Interviewer: The target is an SCP2 domain-containing protein from Actinomycetota.

Target sequence: MPKYQFLTPEWIEEAKKIREQFDSDAAATPHVVRMNQVITEVPFGDGTVEAHMDTTSGEVKMDLGHLESPDLTVTIDYVTAKAIIVEGNPQAGMQAFMAGRVKVQGDMTKLMAMQQPVGGQDDTAAKVAAAIQEITE

Starting minibinder: SEEFSEEEKEELMKLFEKFVKVVKRMKKGKNNGANRKELKKIMKKFRKVLKDDDLYEDLYYILYFVKYQ

Co-folded model of the target and the binder:
């Protein structure tokens, strides 16, 4: 079975297909945000990947490229991003933060949903995460 | 680059572990006022340890991702 390298265009397209398979089961996001991401120290291309997350439709949409007028921009290294997103290792994110490897610029009030409930996504998030891991090398 | 004392690192990690536990309960459908209040207390403690709005924003992104992924 083919696997895809994290954050390549091929990986992005497969990840989007996986998320679409579960859209009807996923709870709507509790917030509206347009976020650009700069992923550094990438082991391919010129070493940097630009991506974005957009929840203005009510669904979490992610793709390569930057939005023109984002609410905020996050800079994070490739290994950390992979550990968090693919490997489900939140402690790697905390370690990266304490080491100064995570930087946020812009309007953080768009992410102020911390006290809001997480919707009834019993197995759905786990199924998406497992499918993402399965396609990621 | 940010530098934290050993004591600060220990406190931040303890708070993070509590955060993860609360979020895990909320994801299992235990969405209740007690868990939301505990989460609010944890977030206030993070802000108190950090004392820097920029550092809090950097950390907030990590916590947001843990909660909503």
């Amino acid at each position: 079975m083919p696997k895809y390298q994290f954050l390549t265009p091929e990986w992005i397209e497969e990840a989007k297909k996986i998320r679409e398979q579960f859209d009807s089961d996923a709870a709507a996001t509790p917030h509206v945000v347009r976020m650009n991401q700069v992923i550094t120290e990438v082991p391919f291309g010129d070493g940097t990947v630009e991506a974005h997350m957009d929840t203005t439709s009510g669904e979490v949409k992610m793709d390569l490229g930057h939005l023109e007028s984002p609410d905020l921009t996050v800079t994070i290294d490739y290994v950390t991003a992979k550990a968090i997103i693919v490997e489900g290792n939140p402690q790697a994110g905390m370690q990266a933060f304490m080491a100064g490897r995570v930087k946020v610029q812009g309007d953080m009030t768009k992410l102020m949903a911390m006290q809001q409930p997480v919707g009834g996504q019993d197995d759905t998030a786990a199924k998406v995460a497992a499918a993402i891991q399965e396609i990621t090398e | 680059s940010e530098e934290f004392s050993e004591e600060e690192k220990e406190e931040l990690m303890k708070l993070f572990e509590k955060f993860v536990k609360v979020v895990k309960r909320m994801k299992k459908g235990k969405n209740n006022g007690a868990n939301r209040k505990e989460l609010k207390k944890i977030m206030k403690k993070f802000r108190k340890v950090l004392k820097d709005d920029d550092l809090y924003e950097d950390l907030y992104y990590i916590l947001y991702f843990v909660k909503y992924q």

Designer: All structures and outcomes here are a model's predictions, plausible but untested by experiment.

Interviewer: The first step is Phe4→Val/Leu12→Lys/Lys40→Asn/Tyr61→Leu. What do the original residues touch?

Designer: Phe4 and Leu12 share the target's Met98, Lys40 grazes its Gln115, and Tyr61 rests against its Met35, Val74 and Val104. Predicted binding is greatly reduced, with no reliable pose. Adding charge and shrinking side chains at greasy contacts could both hurt. The starting design remains the template.

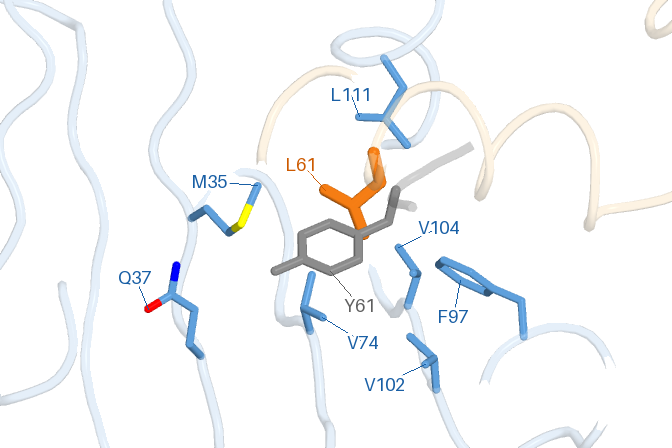
Tyr61→Leu near target Met35, Val74 and Val104, with the old side chain gray, the new one orange and target residues blue. Here and below, any dashes link polar atoms that lie close in one sampled model; some don't hold up in repeat predictions, and the text doesn't count them.

Interviewer: What about Tyr60→Ile/Tyr61→Lys/Tyr64→Ser?

Designer: All three tyrosines, on the binder's third helix, make hydrophobic contacts, and Tyr60 also hydrogen-bonds to the target backbone at Leu111, Ala113 and Met114. The model finds this variant far less likely to bind. The pose shifts, Ile60 and Ser64 hardly reach the target, and Lys61 leaves target Met35 and Val74. Losing so much aromatic surface probably loosens the fit.

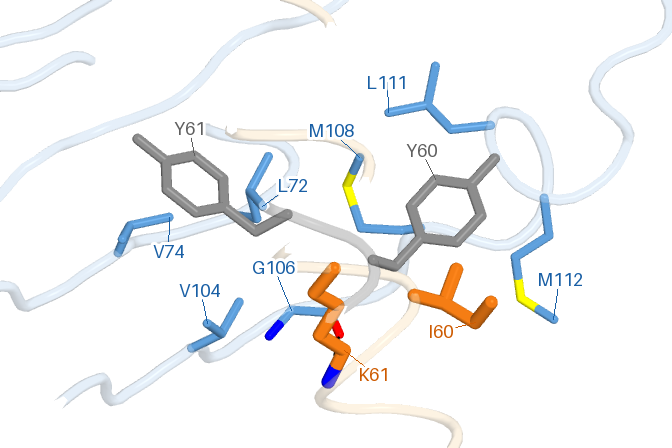
Tyr61→Lys and Tyr60→Ile beside target Val104, Met108 and Met112.

Interviewer: And Glu2→Lys/Phe4→Leu/Tyr60→Glu/Gln69→Asn?

Designer: Glu2 forms a salt bridge with target Lys103, and Gln69 bonds to the target's Ile85 backbone, while Phe4 and Tyr60 lie against methionines. Predicted binding is essentially unchanged, so the template stays. The salt bridge and the hydrogen bonds from positions 60 and 69 vanish, suggesting they are dispensable. Glu60 still packs against target Met108 and Met112.

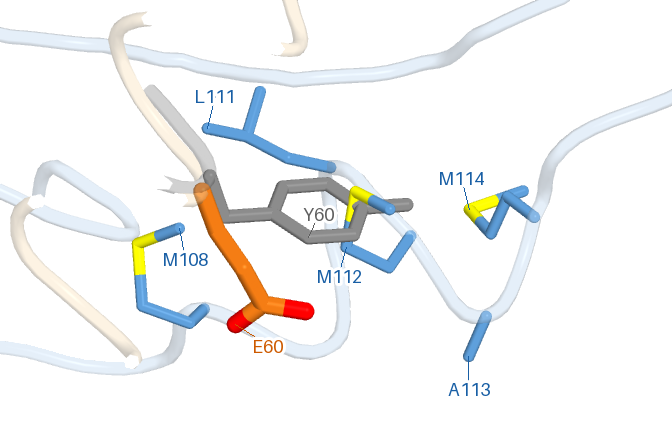
Tyr60→Glu with target Met108, Met112 and Met114.

Interviewer: How does Phe4→Trp/Phe19→Tyr/Glu57→His/Leu59→Ile fare?

Designer: Phe4 and Leu59 share the target's Phe97, Phe19 meets its Met114, and Glu57 its Met108. Here predicted binding is reduced. Trp4 loses target Phe97 and Tyr19 has no lasting partner. Ile59 keeps its contacts, though branching near the backbone may suit a helix less well.

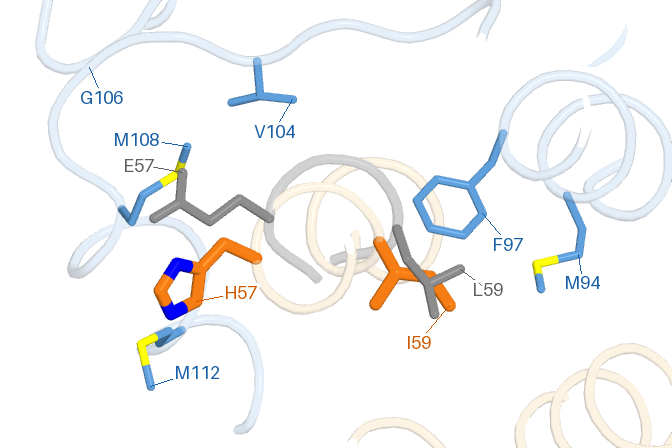
Glu57→His and Leu59→Ile near target Met94, Phe97 and Met108.

Interviewer: Next is Met26→His/Leu55→Val/Leu59→Phe/Ile62→Val.

Designer: Met26 skims target Val118, while the other three cover the patch around target Gly93, Met94, Phe97 and Val102. Binding becomes much less likely in the model. Val55 and Phe59 keep their partners, but Val62 loses target Val102. I suspect this patch needs the right shapes as well as hydrophobicity.

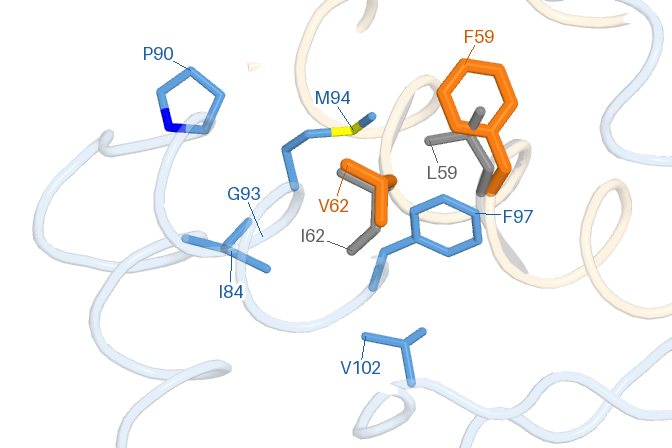
Ile62→Val and Leu59→Phe against target Gly93, Met94, Phe97 and Val102.

Interviewer: What happens with Glu2→Asp/Leu12→Met/Tyr64→Asp?

Designer: Glu2 pairs with the target's Lys103, Leu12 touches its Met94 and Met98, and Tyr64 its Leu111. The replacements reduce predicted binding. Met12 keeps both contacts and Asp2 loses the salt bridge. Asp64 puts a charge against target Leu111 and Met114, which is probably costly.

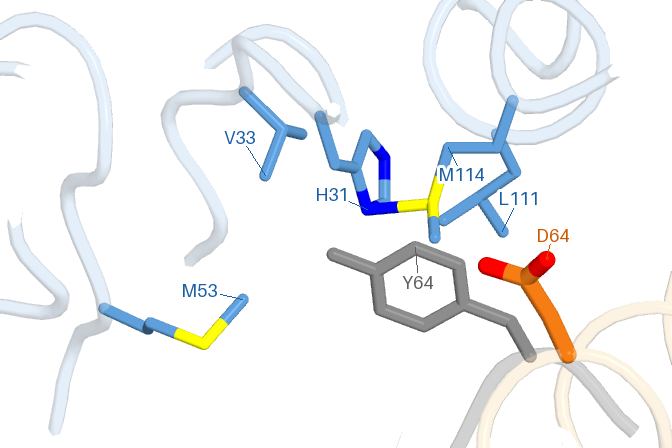
Tyr64→Asp beside target Leu111 and Met114.

Interviewer: Take Leu55→Phe/Glu57→Asp/Tyr60→Phe/Phe65→Pro.

Designer: Along the binder's third helix, Leu55 meets the target's Phe97, Glu57 and Tyr60 its Met108, and Phe65 its Ile84 and Ile85. Predicted binding is sharply reduced, and no dependable pose emerges. Proline is a natural suspect because it disrupts helices, though its effect isn't isolated.

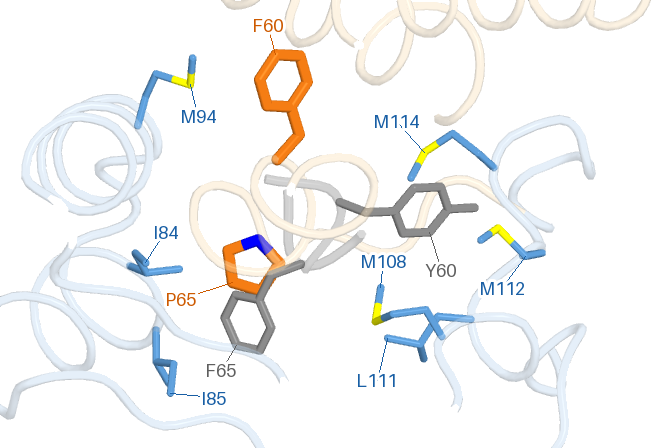
Tyr60→Phe and Phe65→Pro, overlaid on the template's pose, near target Ile84, Ile85 and Met108.

Interviewer: And Leu12→Arg/Leu39→Met/Tyr68→Lys?

Designer: Leu12 and Leu39 touch target methionines, while Tyr68 lies on the target's Pro30 and bonds to its Ala113 backbone. This design is far less likely to bind, by the model, which cannot place it with confidence. Two new positive charges at largely nonpolar contacts may be responsible.

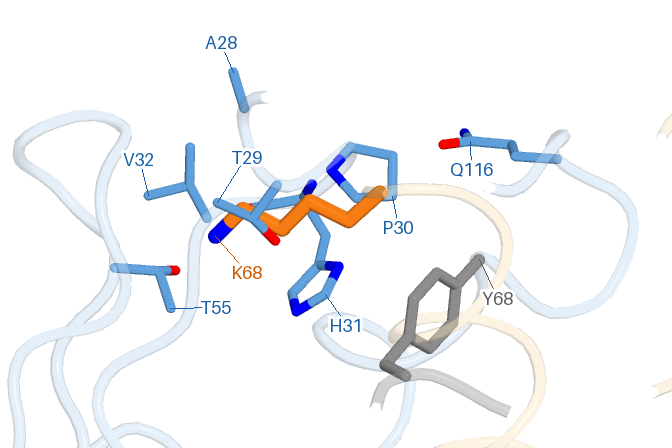
Tyr68→Lys, overlaid on the template's pose, near target Pro30 and His31.

Interviewer: What of Leu12→Tyr/Met13→Leu/Leu63→Tyr/Phe65→Glu?

Designer: Leu12 and Met13 share the target's Met94 and Met98, Leu63 brushes its Met114, and Phe65 covers its Ile84 and Ile85. Predicted binding is strongly reduced, leaving the pose uncertain. Glutamate seems ill suited to those isoleucines, and the tyrosines may crowd their neighbors.

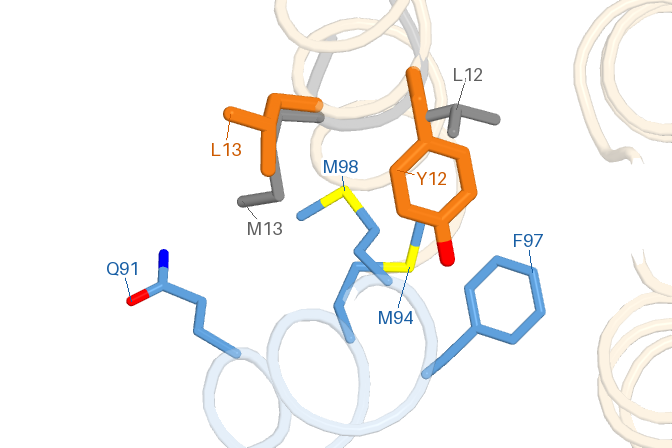
Met13→Leu and Leu12→Tyr, overlaid on the template's pose, beside target Met94 and Met98.

Interviewer: Now Glu2→Asp/Met26→Phe/Asp58→Gly.

Designer: Glu2 and Asp58 both pair with target Lys103, and Met26 is peripheral. Asp58 also packs against the target's Phe97 and Val102 and bonds to its Val104 backbone. The model rates binding less likely. Phe26 reaches target Pro117, but Gly58 retains only glancing contacts. Glycine probably sacrifices both an anchor and some helix stability.

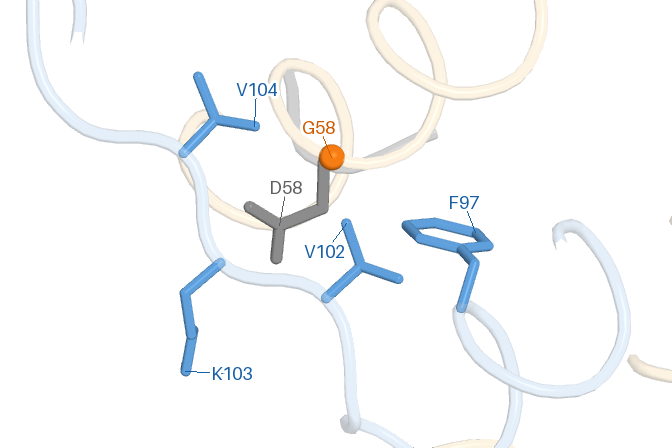
Asp58→Gly with target Phe97, Val102, Lys103 and Val104.

Interviewer: How about Lys27→Met/Leu39→Val/Phe46→Trp/Glu57→Gln?

Designer: Lys27 and Phe46 only brush the target, Leu39 touches its Met114, and Glu57 its Met108. Predicted binding is reduced. Met27 gains target Val118 and Gln121, but the binder's Phe19, Val39 and Met43 all lose target Met114, which may outweigh that gain.

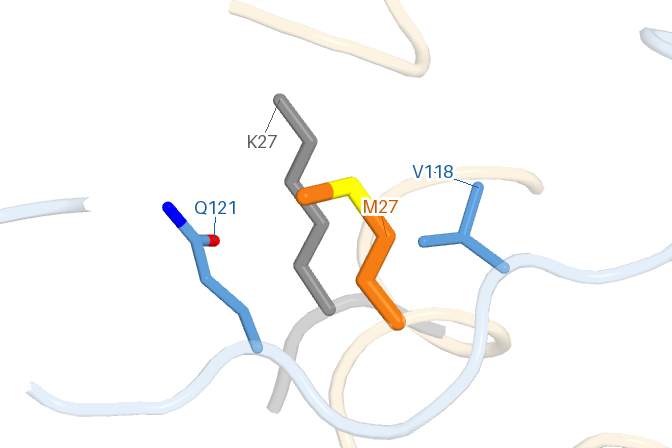
Lys27→Met beside target Val118 and Gln121.

Interviewer: Then comes Phe4→Leu/Asn31→Asp/Glu57→Asp.

Designer: Phe4 sits on the target's Phe97 and Met98, Asn31, in a binder loop, on its Pro117, and Glu57 on its Met108. Predicted binding is improved, and this becomes the template. Leu4 keeps target Phe97, and Asp31 bonds to the target's Val118 backbone. Asp57 adds target Val104 and a bond to the Met108 backbone, despite the like charge of target Asp107 nearby. The new bonds may help, but no replacement earns the credit alone.

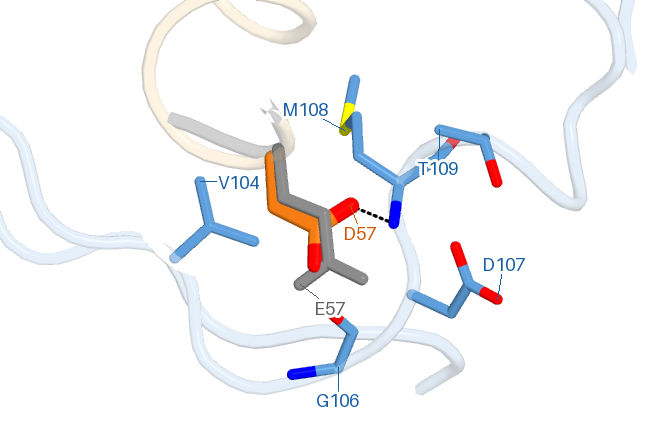
Glu57→Asp among target Val104, Asp107 and Met108.

Interviewer: On that template, what does Tyr60→Arg/Lys67→Arg/Gln69→Asn do?

Designer: Tyr60 and Lys67 both bond to the target backbone at Ala113 and Met114, and Gln69 at Ile85. The variant is less likely to bind, by the model. Arg67 keeps some backbone bonding, while Arg60 and Asn69 lose theirs. Similar losses were tolerated with Glu60, so they explain little. Positive charge at position 60 might matter more.

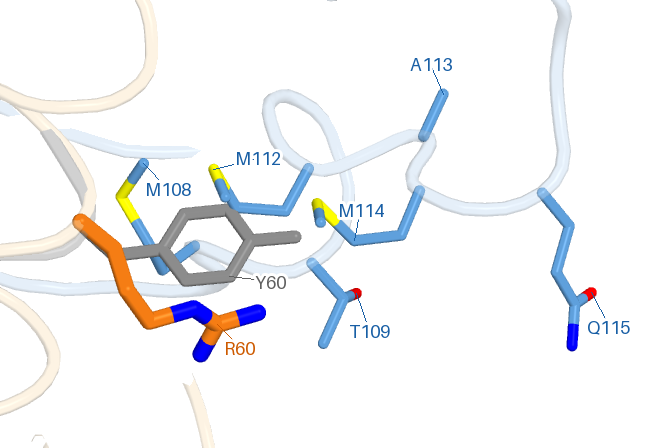
Tyr60→Arg near target Met108, Met112 and Met114.

Interviewer: And Glu2→Gln/Leu50→Ser/Leu55→Ile/Leu59→Lys?

Designer: Glu2 has no stable partner in this template. The leucines gather around the target's Phe97, Leu55 only lightly, and Leu59 also touches its Met94. Predicted binding is greatly reduced, without a trustworthy pose. Serine and lysine probably strip that aromatic ring of its hydrophobic cover.

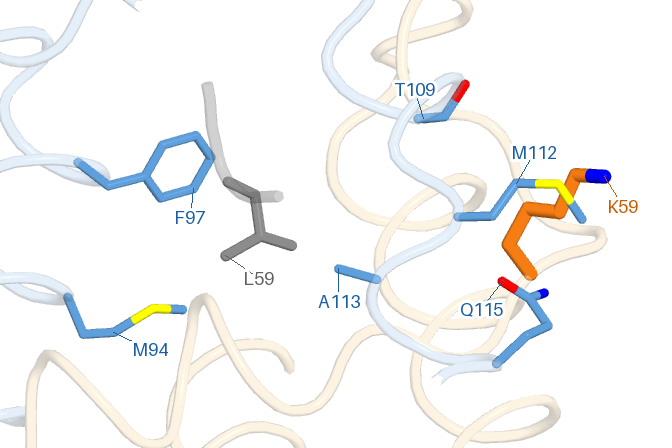
Leu59→Lys, overlaid on the template's pose, beside target Met94 and Phe97.

Interviewer: Consider Leu50→Phe/Asp57→Leu/Tyr61→Ile/Tyr68→Ser.

Designer: Leu50 touches the target's Phe97, Asp57 bonds to its Met108 backbone, Tyr61 reaches its Met35 and Val74, and Tyr68 lies between its Pro30 and Val118. The model makes binding far less likely and settles on no pose. Like leucine and lysine earlier, isoleucine may be unable to fill the space Tyr61 occupies.

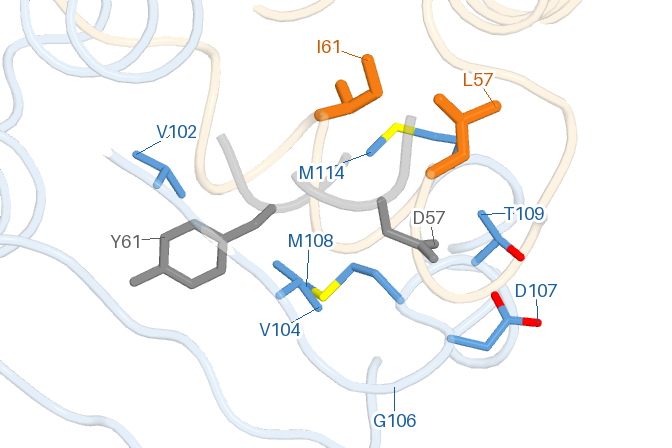
Tyr61→Ile and Asp57→Leu, overlaid on the template's pose, near target Val102, Val104 and Met108.

Interviewer: What about Phe19→Gly/Leu50→Tyr/Tyr68→Ser?

Designer: Phe19 contacts the target's Met114 and Leu50 its Phe97, while Tyr68 bonds to its backbone at Ala113 and Pro117. There is a large reduction in predicted binding, with no convincing pose. Glycine could destabilize the binder's first helix, and serine is probably too short to stand in for Tyr68.

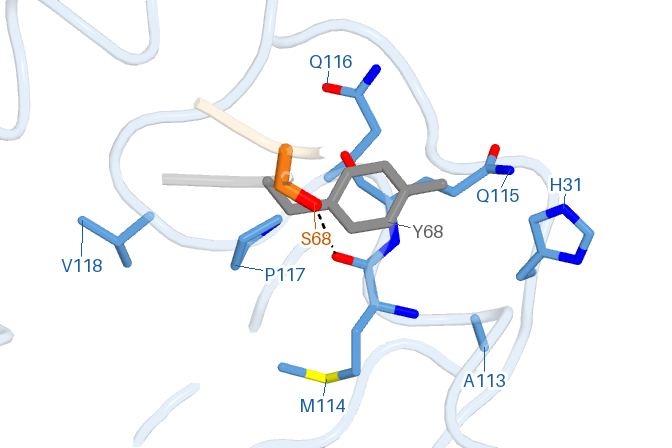
Tyr68→Ser near target His31, Ala113, Pro117 and Val118.

Interviewer: How does Met26→Ile/Tyr60→Trp/Leu63→Phe/Tyr68→Trp turn out?

Designer: Met26 touches the target's Val118, Leu63 grazes its Met114, and both tyrosines bond to its backbone. Predicted binding is reduced. The tryptophans still pack but make none of those bonds, and binder Asp31 lets go of target Val118. Larger rings apparently don't compensate for a looser hold on that loop.

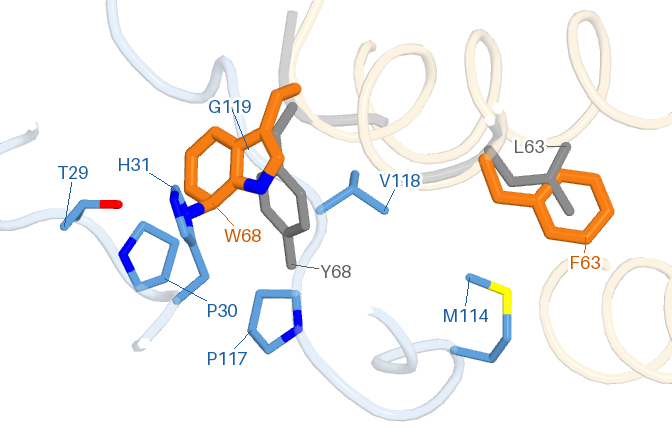
Tyr68→Trp and Leu63→Phe with target Pro30, His31 and Met114.

Interviewer: Next, Met13→Glu/Glu17→Lys/Asp58→Asn.

Designer: Met13 lies on the target's Met94 and Met98, Glu17 has no regular partner, and Asp58 forms a salt bridge with its Lys103. Predicted binding holds about level, so the template stands. Glu13 bonds to target Gln91. Asn58 loses the salt bridge but bonds to the target backbone at both Val102 and Val104, suggesting that charge is optional here.

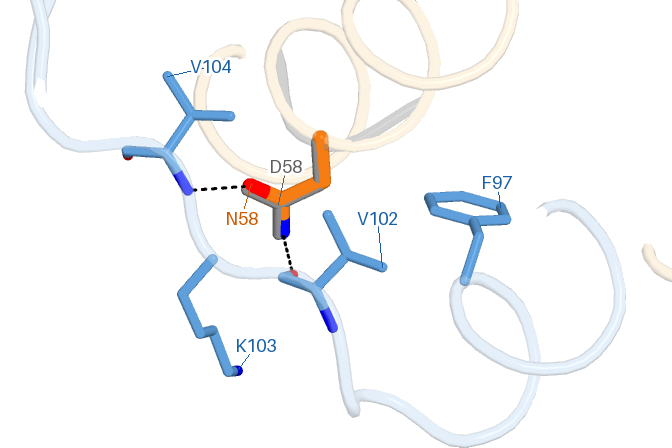
Asp58→Asn beside target Val102, Lys103 and Val104.

Interviewer: And Met13→Glu/Asp58→Asn/Phe65→Leu/Lys67→Arg?

Designer: Met13 and Asp58 start from those same contacts. Phe65 touches the target's Ile84, and Lys67 its Val118 and nearby backbone. The model finds this more likely to bind, and it becomes the template. Asn58 repeats its bonds, Glu13 barely reaches the target, Leu65 keeps target Ile84, and Arg67 keeps target Val118 without backbone bonds. Binder Lys27, Gly29 and Asp31 gain target Ala125, Asp122 and Gly119, respectively, which may explain the improvement. Comparison with the previous step points toward Leu65, Arg67 or retaining Glu17, without separating them.

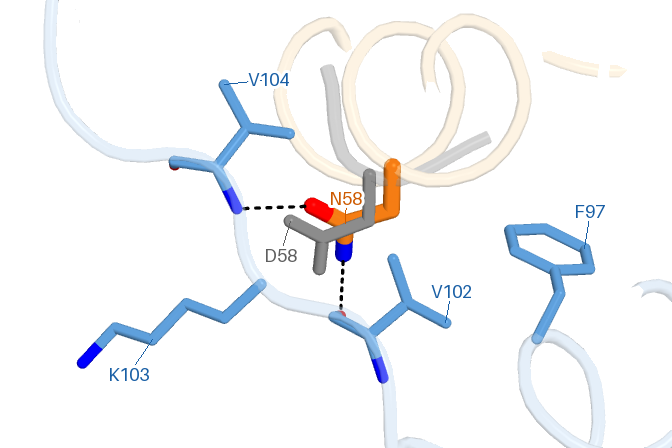
Asp58→Asn with target Phe97, Val102, Lys103 and Val104.

Interviewer: Which design is best overall?

Designer: That one, carrying Phe4→Leu/Met13→Glu/Asn31→Asp/Glu57→Asp/Asp58→Asn/Phe65→Leu/Lys67→Arg. Its predicted binding is greatly improved over the start, and the modelled interface is confident.

Final sequence: SEELSEEEKEELEKLFEKFVKVVKRMKKGKDNGANRKELKKIMKKFRKVLKDDDLYDNLYYILYLVRYQ

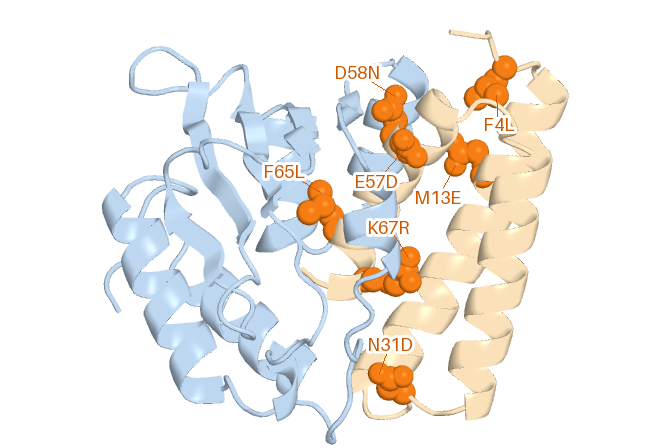
The final complex, with the target pale blue, the binder pale orange and side chains that differ from the start as orange spheres.

Interviewer: So what does this target want from a binder?

Designer: The predictions favor a largely hydrophobic face centered on the binder's third helix. That means leucines at 50, 55 and 59 around the target's Phe97, Ile62 against its Gly93 and Val102, and Leu12 and Phe16 by its Met98 and Met94. They favor Tyr61 reaching the target's Met35 and Val74, Tyr64 on its Leu111, a nonpolar residue such as leucine at 65 against its Ile84, and Tyr68 along its loop near Val118.

Short polar side chains appear best where target backbone is available: asparagine or aspartate at 58 for its Val104, and aspartate at 31 for its Val118 and Gly119. Salt bridges to target Lys103 look optional, and binder positions 13 and 60 can accept glutamate.

The model disfavors designs with charge at binder positions 12, 59, 61, 64 or 65, glycine or proline within the helices, or aromatic rings replacing the leucines around target Phe97. Since replacements always come in groups, each preference remains an inference.